Changing a minibinder against malonate decarboxylase acyl carrier protein

The binder covered a patch of helices and loops on the bacterial malonate decarboxylase acyl carrier protein, a surface where hydrophobic and small residues lay alongside charged ones.

Target sequence: METLRFRFDGRQALPAGEHHALVGVVASGNLEVLLERLPLDGAMEIHIVTAARGFGEIWQAVLGDFAARHPLRDLRISINDVGATPAVVSLRLSQALEALQESAP

The starting design, a minibinder of 78 residues: GPPHRSVRELREALAGTPVLPEVDASAEELVRIFRARGGISAERLDELWVKWLRYAYPDLSDEEVDLFGQLFREIRAQ

The binder's second helix lay against target Ala61, Val62, Asp65 and Ser90, while its third helix met target Ala52, Phe55, Glu57, Ile58 and Thr85. All structures and binding effects described here were computed rather than measured. Each candidate was made from the best design so far and compared with it.

The R37Q candidate, changed in the second helix, was predicted to bind more tightly than the starting design. Arg37 had rested against target Gly64 and Asp65. Glutamine kept those contacts, reached Ala61 and formed a hydrogen bond to the Gly64 backbone. A shorter, neutral side chain may have fitted this stretch of helix better, though the hydrogen bond was not necessarily the cause. R37Q was carried forward.

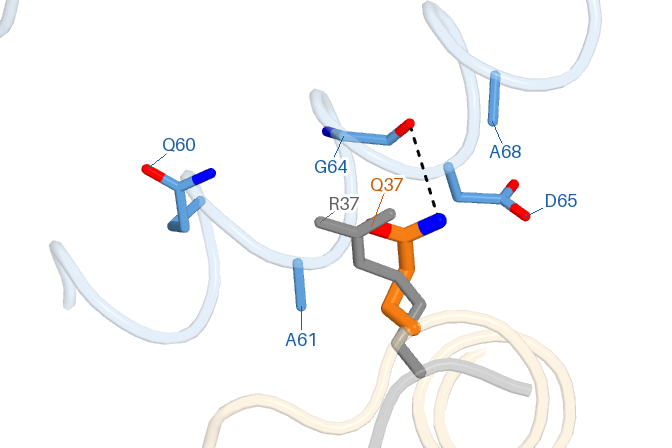
R37Q beside target Ala61, Gly64 and Asp65, with the old side chain gray, the new one orange and target residues blue. The close-ups each come from a single predicted structure, whose polar contacts are dashed; the description keeps to bonds found in a majority of the models.

All told, the S26A candidate bound about as well in the prediction. Ser26, in the second helix, had formed a hydrogen bond with target Thr85, and alanine simply sat against that residue. The bond was apparently worth little more than a small nonpolar contact, and the mutation was set aside.

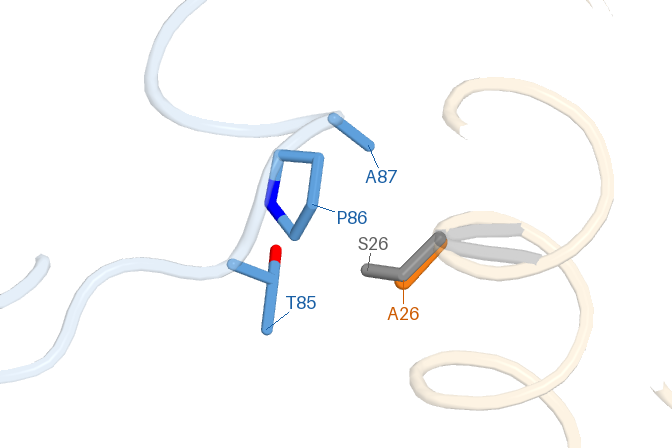
S26A beside target Thr85, Pro86 and Ala87.

For the candidate pairing E22L in the second helix with L45F in the third, the computed affinity declined. Leu22 settled against target Thr85, which glutamate had only brushed, and Phe45 grazed target Ala61 where leucine had made no lasting contact. Meanwhile, binder Leu30 lost its contact with target Ile58. That loss may have outweighed the gains, but neither mutation could be blamed alone, and both were dropped.

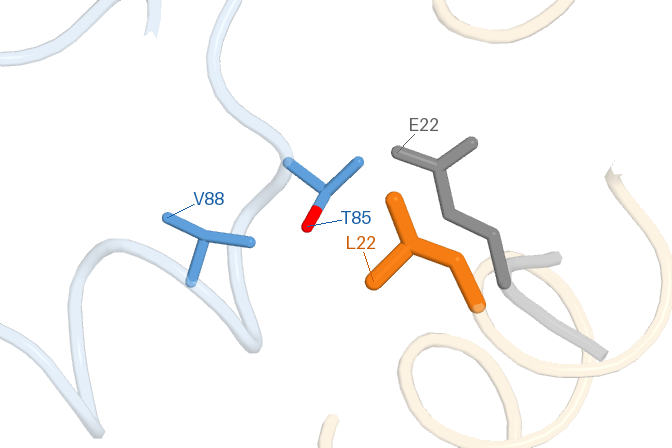
E22L beside target Thr85 and Val88.

The L48F candidate was expected to bind less tightly than the best design so far. Leu48, in the third helix, had lain against target Glu57 and Ile58. Phenylalanine kept both and added Phe55, so the contacts alone did not explain the decline. The rigid ring may have fitted less comfortably than leucine.

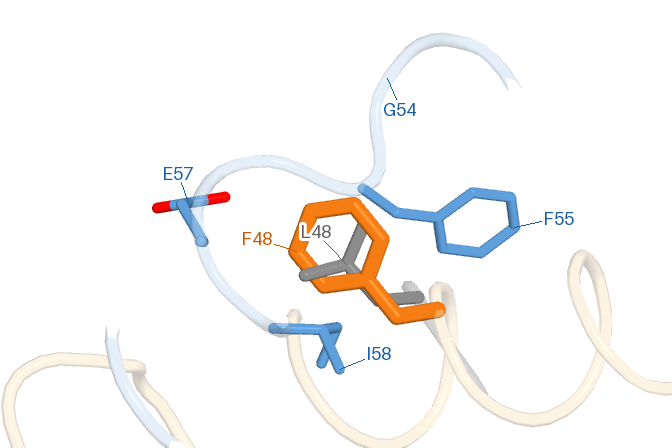
L48F beside target Phe55, Glu57 and Ile58.

Overall, the L30F candidate was modelled as binding more weakly. Both side chains at this second-helix position touched target Ile58 and Pro86. Elsewhere, binder Phe34 gained contacts with target Ile58 and Ala61, and binder Trp52 with Ile58. The larger ring may have rearranged its neighbours, adding contacts without improving the fit.

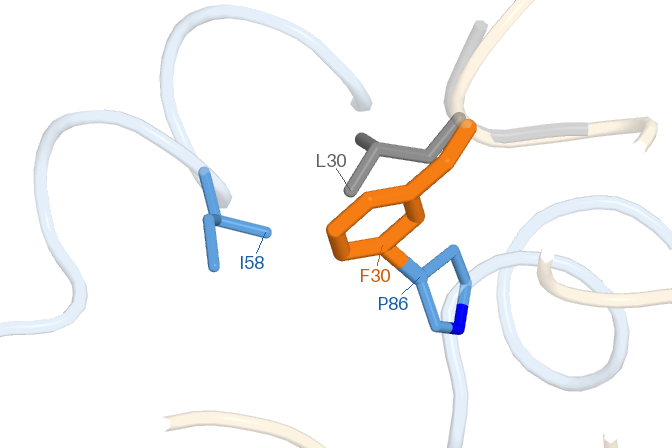
L30F beside target Ile58 and Pro86.

For the candidate combining S26A with Y55W, the predicted affinity improved. Ala26 again traded the hydrogen bond to target Thr85 for a simple contact. In the third helix, Tyr55 had touched target Ala52, Phe55 and Gly83, whereas tryptophan lay over Ala51 and Ala52. Binder Trp52 also lost target Pro86. Since S26A alone had been neutral, the gain probably came from tryptophan, whose broad ring could cover the small loop alanines. Both mutations were carried forward.

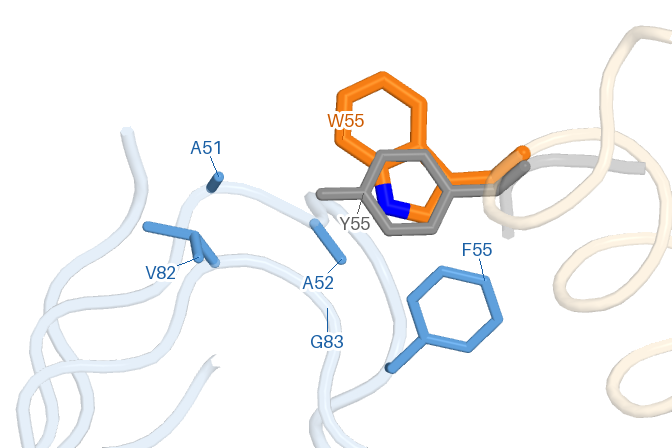
Y55W beside target Ala51, Ala52, Phe55 and Gly83.

The W52M candidate was predicted to hold the target less tightly than the best design so far. Methionine kept this third-helix position's contacts with target Phe55 and Thr85 and added Pro86. Binder Ala26 lost target Thr85, and binder Glu29 exchanged target Ala87 for Leu91. A flexible chain perhaps supported the surrounding interface less well than a flat, rigid ring.

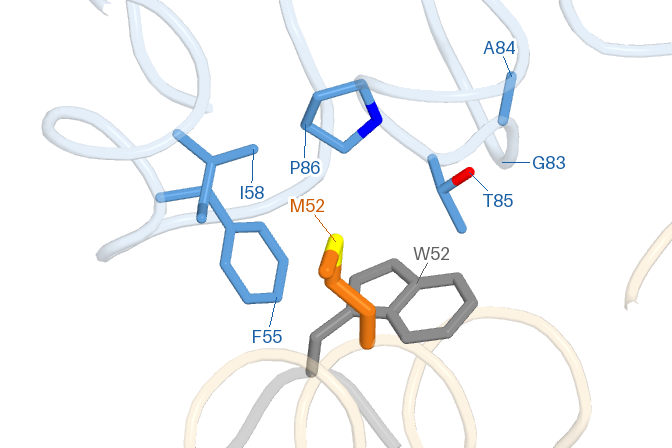
W52M beside target Phe55, Thr85 and Pro86.

All told, the R32M candidate bound far more weakly in the prediction. Arg32, in the second helix, had formed a salt bridge with target Asp65, despite lying near the positive target Arg69. Methionine made no stable contact, which suggested that the salt bridge was worth much more than the nearby repulsion cost.

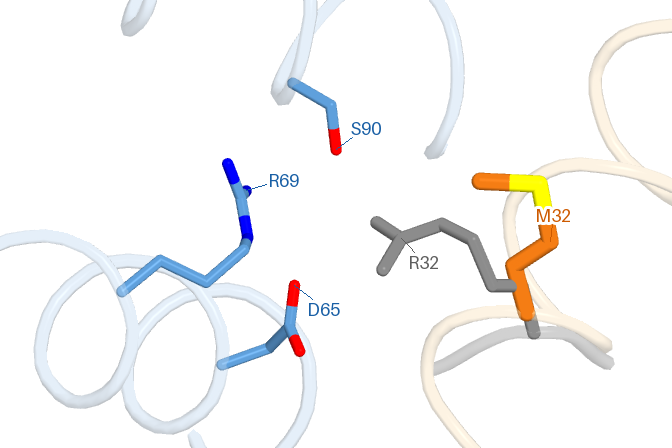
R32M beside target Asp65, Arg69 and Ser90.

For the A26V and W55Y candidate, the computed affinity fell. Val26 touched target Pro86 as well as Thr85, Tyr55 kept target Ala52 but lost Ala51, and binder Glu29 no longer rested against target Ser90. The result agreed with a preference for tryptophan at position 55, although the branched valine could also have contributed.

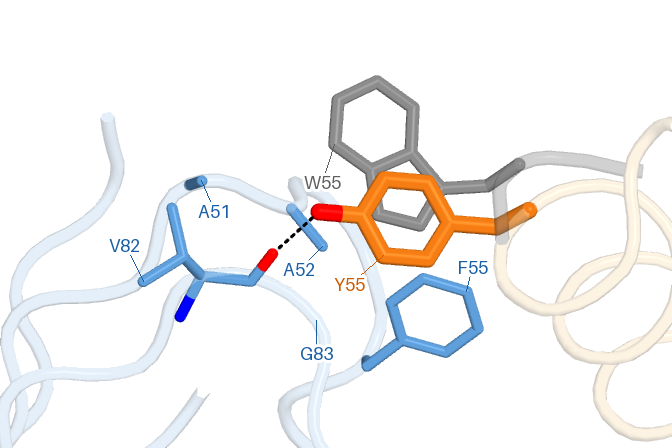
W55Y beside target Ala51, Ala52 and Phe55.

The E29W candidate was expected to bind much less tightly than the best design so far. Glu29, in the second helix, had touched target Pro86, Ala87 and Ser90 and formed a hydrogen bond with Ser90. Tryptophan removed a negative charge near target Asp65 but gave up that bond and the Ala87 contact. Binder Ala26 lost target Thr85, while binder Lys51 gained a hydrogen bond to the target Arg53 backbone. The site seemed to favor a polar partner for the serine over bulk.

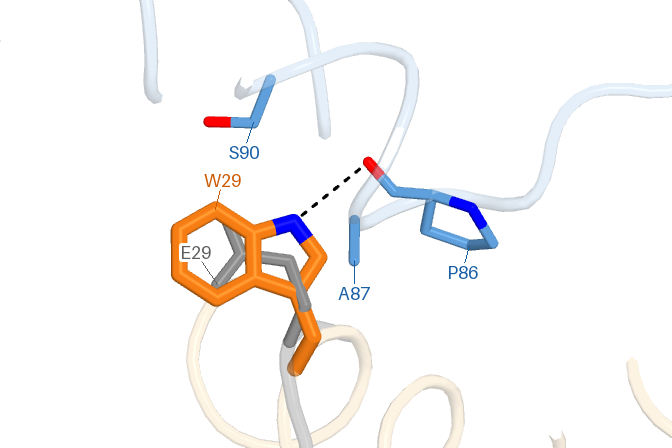
E29W beside target Pro86, Ala87 and Ser90.

Taken together, Q37E and R44S gave a candidate with far weaker predicted binding. Glu37 stayed against target Gly64 and Asp65 but put a negative charge beside the aspartate. In the third helix, Ser44 lost the salt bridge that arginine had made with target Glu57. Both changes plausibly suited the target's acidic helix poorly, though their shares could not be separated.

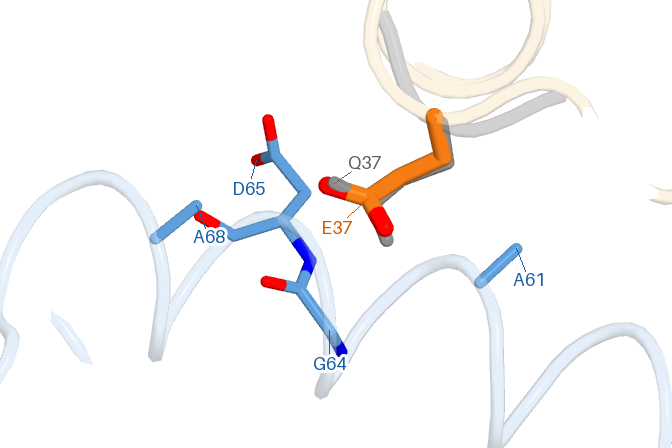
Q37E beside target Gly64 and Asp65.

For the A36P candidate, the modelled affinity declined. Ala36 had only grazed target Asp65, but with proline that touch vanished, and neighbouring binder Gln37 lost target Gly64 and Asp65. Proline, which lacks a backbone amide hydrogen, probably distorted this part of the second helix.

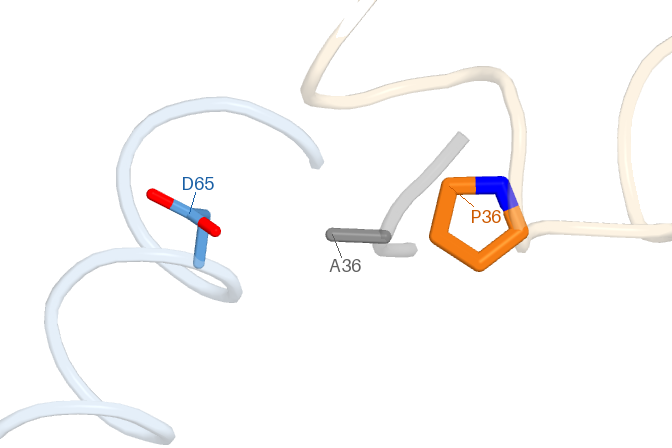
A36P beside target Asp65.

The Q37R and W55M candidate was predicted to bind far less tightly than the best design so far. Arg37 kept the contacts with target Gly64 and Asp65 and made a hydrogen bond to the Gly64 backbone, which glutamine no longer showed in this design. Met55 kept target Ala52 and exchanged Ala51 for Phe55. Losing the broad ring may have mattered, but neither mutation was isolated.

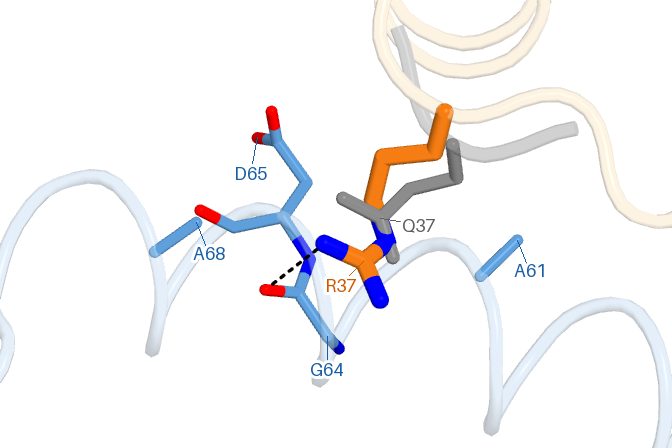
Q37R beside target Ala61, Gly64 and Asp65.

Overall, L48F, now tried in the design containing Ala26 and Trp55, was computed to bind far more weakly. Here leucine already reached target Phe55, Glu57 and Ile58, so phenylalanine added no partner and lost Glu57. Declines in both settings suggested a space better shaped for leucine.

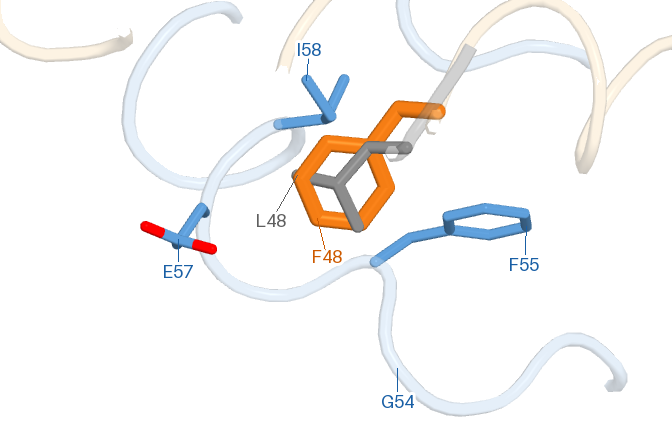
L48F beside target Gly54, Phe55, Glu57 and Ile58.

For the A36H and Q37R candidate, the predicted affinity dropped. His36 lost alanine's light touch on target Asp65, while Arg37 again lay against target Gly64 and Asp65 and bonded to the Gly64 backbone. Either mutation could have been responsible, but that hydrogen bond evidently did not guarantee a gain.

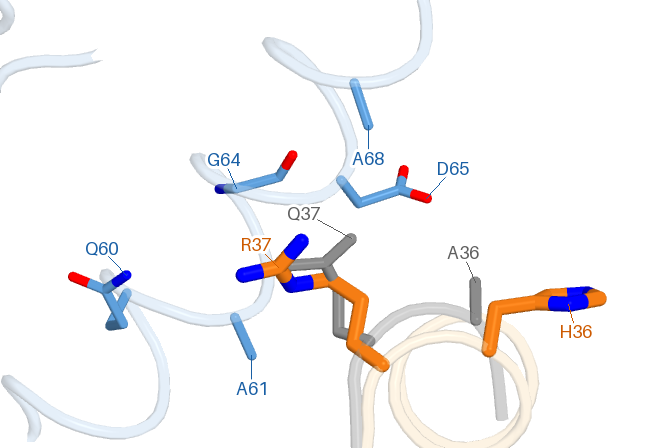
Q37R and A36H beside target Ala61, Gly64 and Asp65.

The R32N candidate was expected to bind much less tightly than the best design so far. Asparagine lost the salt bridge to target Asp65 and found no lasting partner, and binder Ala26 slipped off target Thr85. A polar replacement had now fared like a hydrophobic one, pointing to a need for arginine's charge and reach.

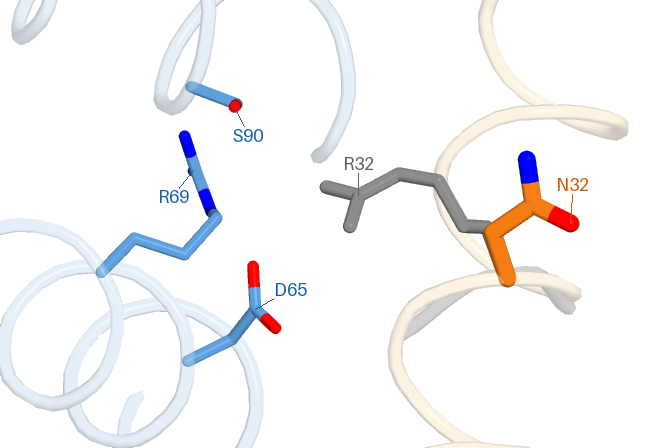
R32N beside target Asp65, Arg69 and Ser90.

All told, the A25R and R44I candidate was modelled as binding more weakly. Arg25, in the second helix, only brushed target Ala87, as alanine had. Ile44 lost both the contact and the salt bridge with target Glu57. That loss seemed the likelier cause, although position 44 had not been changed alone.

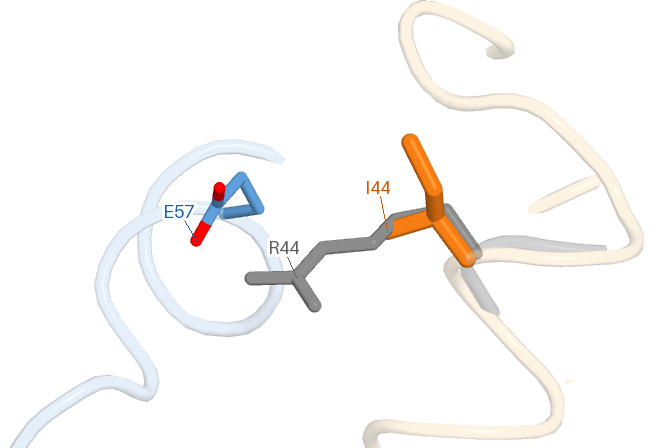
R44I beside target Glu57.

For the A56K candidate, the computed affinity improved. Ala56, in the third helix, had made no consistent contact. Lysine reached a target loop, lying against Thr85 and forming a hydrogen bond with the Gly83 backbone. Its length probably let it extend the interface without disturbing existing contacts. A56K was carried forward.

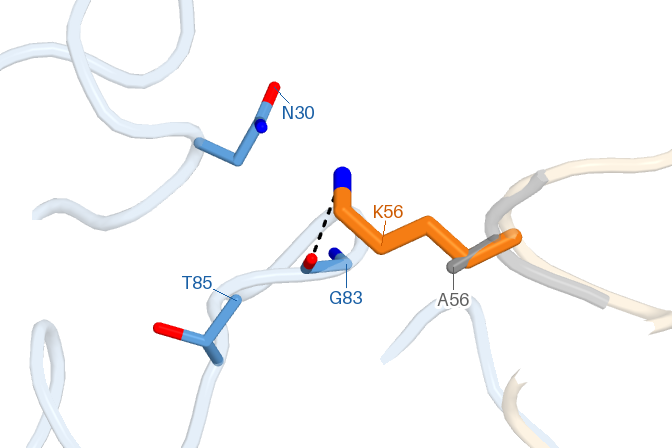
A56K beside target Asn30, Gly83 and Thr85.

The I33Y candidate was predicted to bind far less tightly than the best design so far. Ile33, in the second helix, had nestled against target Ala61, Val62 and Asp65. Tyrosine gave up Ala61 and formed a hydrogen bond with target Ser90, while binder Glu29 lost its own bond and contact there. The larger side chain appeared to displace a useful neighbour while sacrificing a compact hydrophobic fit.

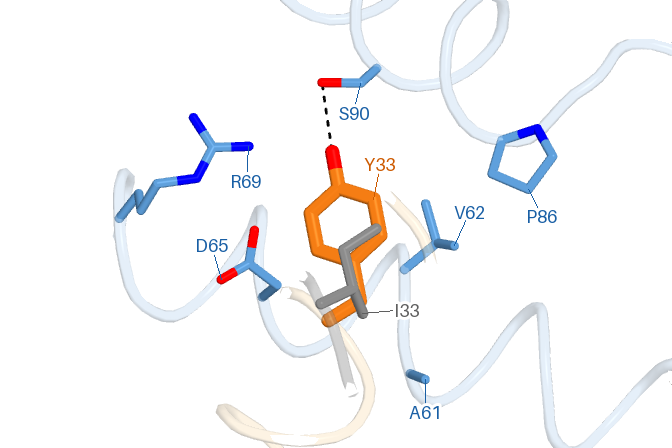
I33Y beside target Ala61, Val62, Asp65 and Ser90.

The best design overall carried S26A, R37Q, Y55W and A56K. It was predicted to bind far better than the starting design, and its interface was modelled with confidence.

Final sequence: GPPHRSVRELREALAGTPVLPEVDAAAEELVRIFRAQGGISAERLDELWVKWLRWKYPDLSDEEVDLFGQLFREIRAQ

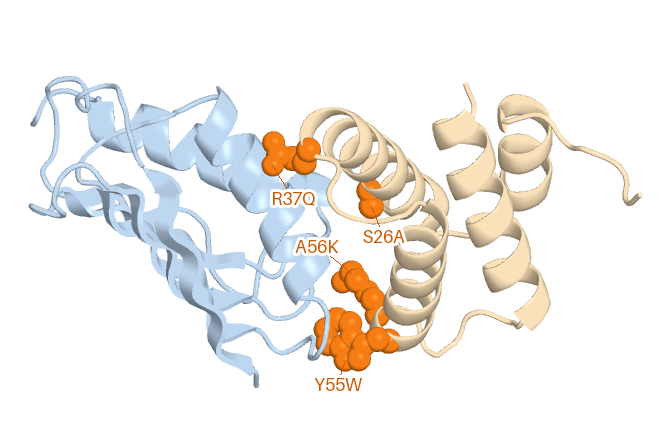
The final complex, with the target pale blue, the binder pale orange and the side chains that differ from the start as orange spheres.

The predictions favored a binder with aliphatic Leu30, Ile33 and Leu48 against the hydrophobic patch around target Ile58 and Val62, Trp52 against target Phe55 and Thr85, and Trp55 over target Ala51 and Ala52. Around these, they favored long positive side chains: Arg32 for target Asp65, Lys56 for the target Gly83 backbone and, less certainly, Arg44 for target Glu57. Binder Glu29 suited target Ser90, neutral glutamine suited binder position 37, and either alanine or serine served at position 26. The predictions argued against aromatic rings at binder positions 29, 30, 33 and 48, smaller replacements for the tryptophans, proline at position 36 and the loss of either salt bridge.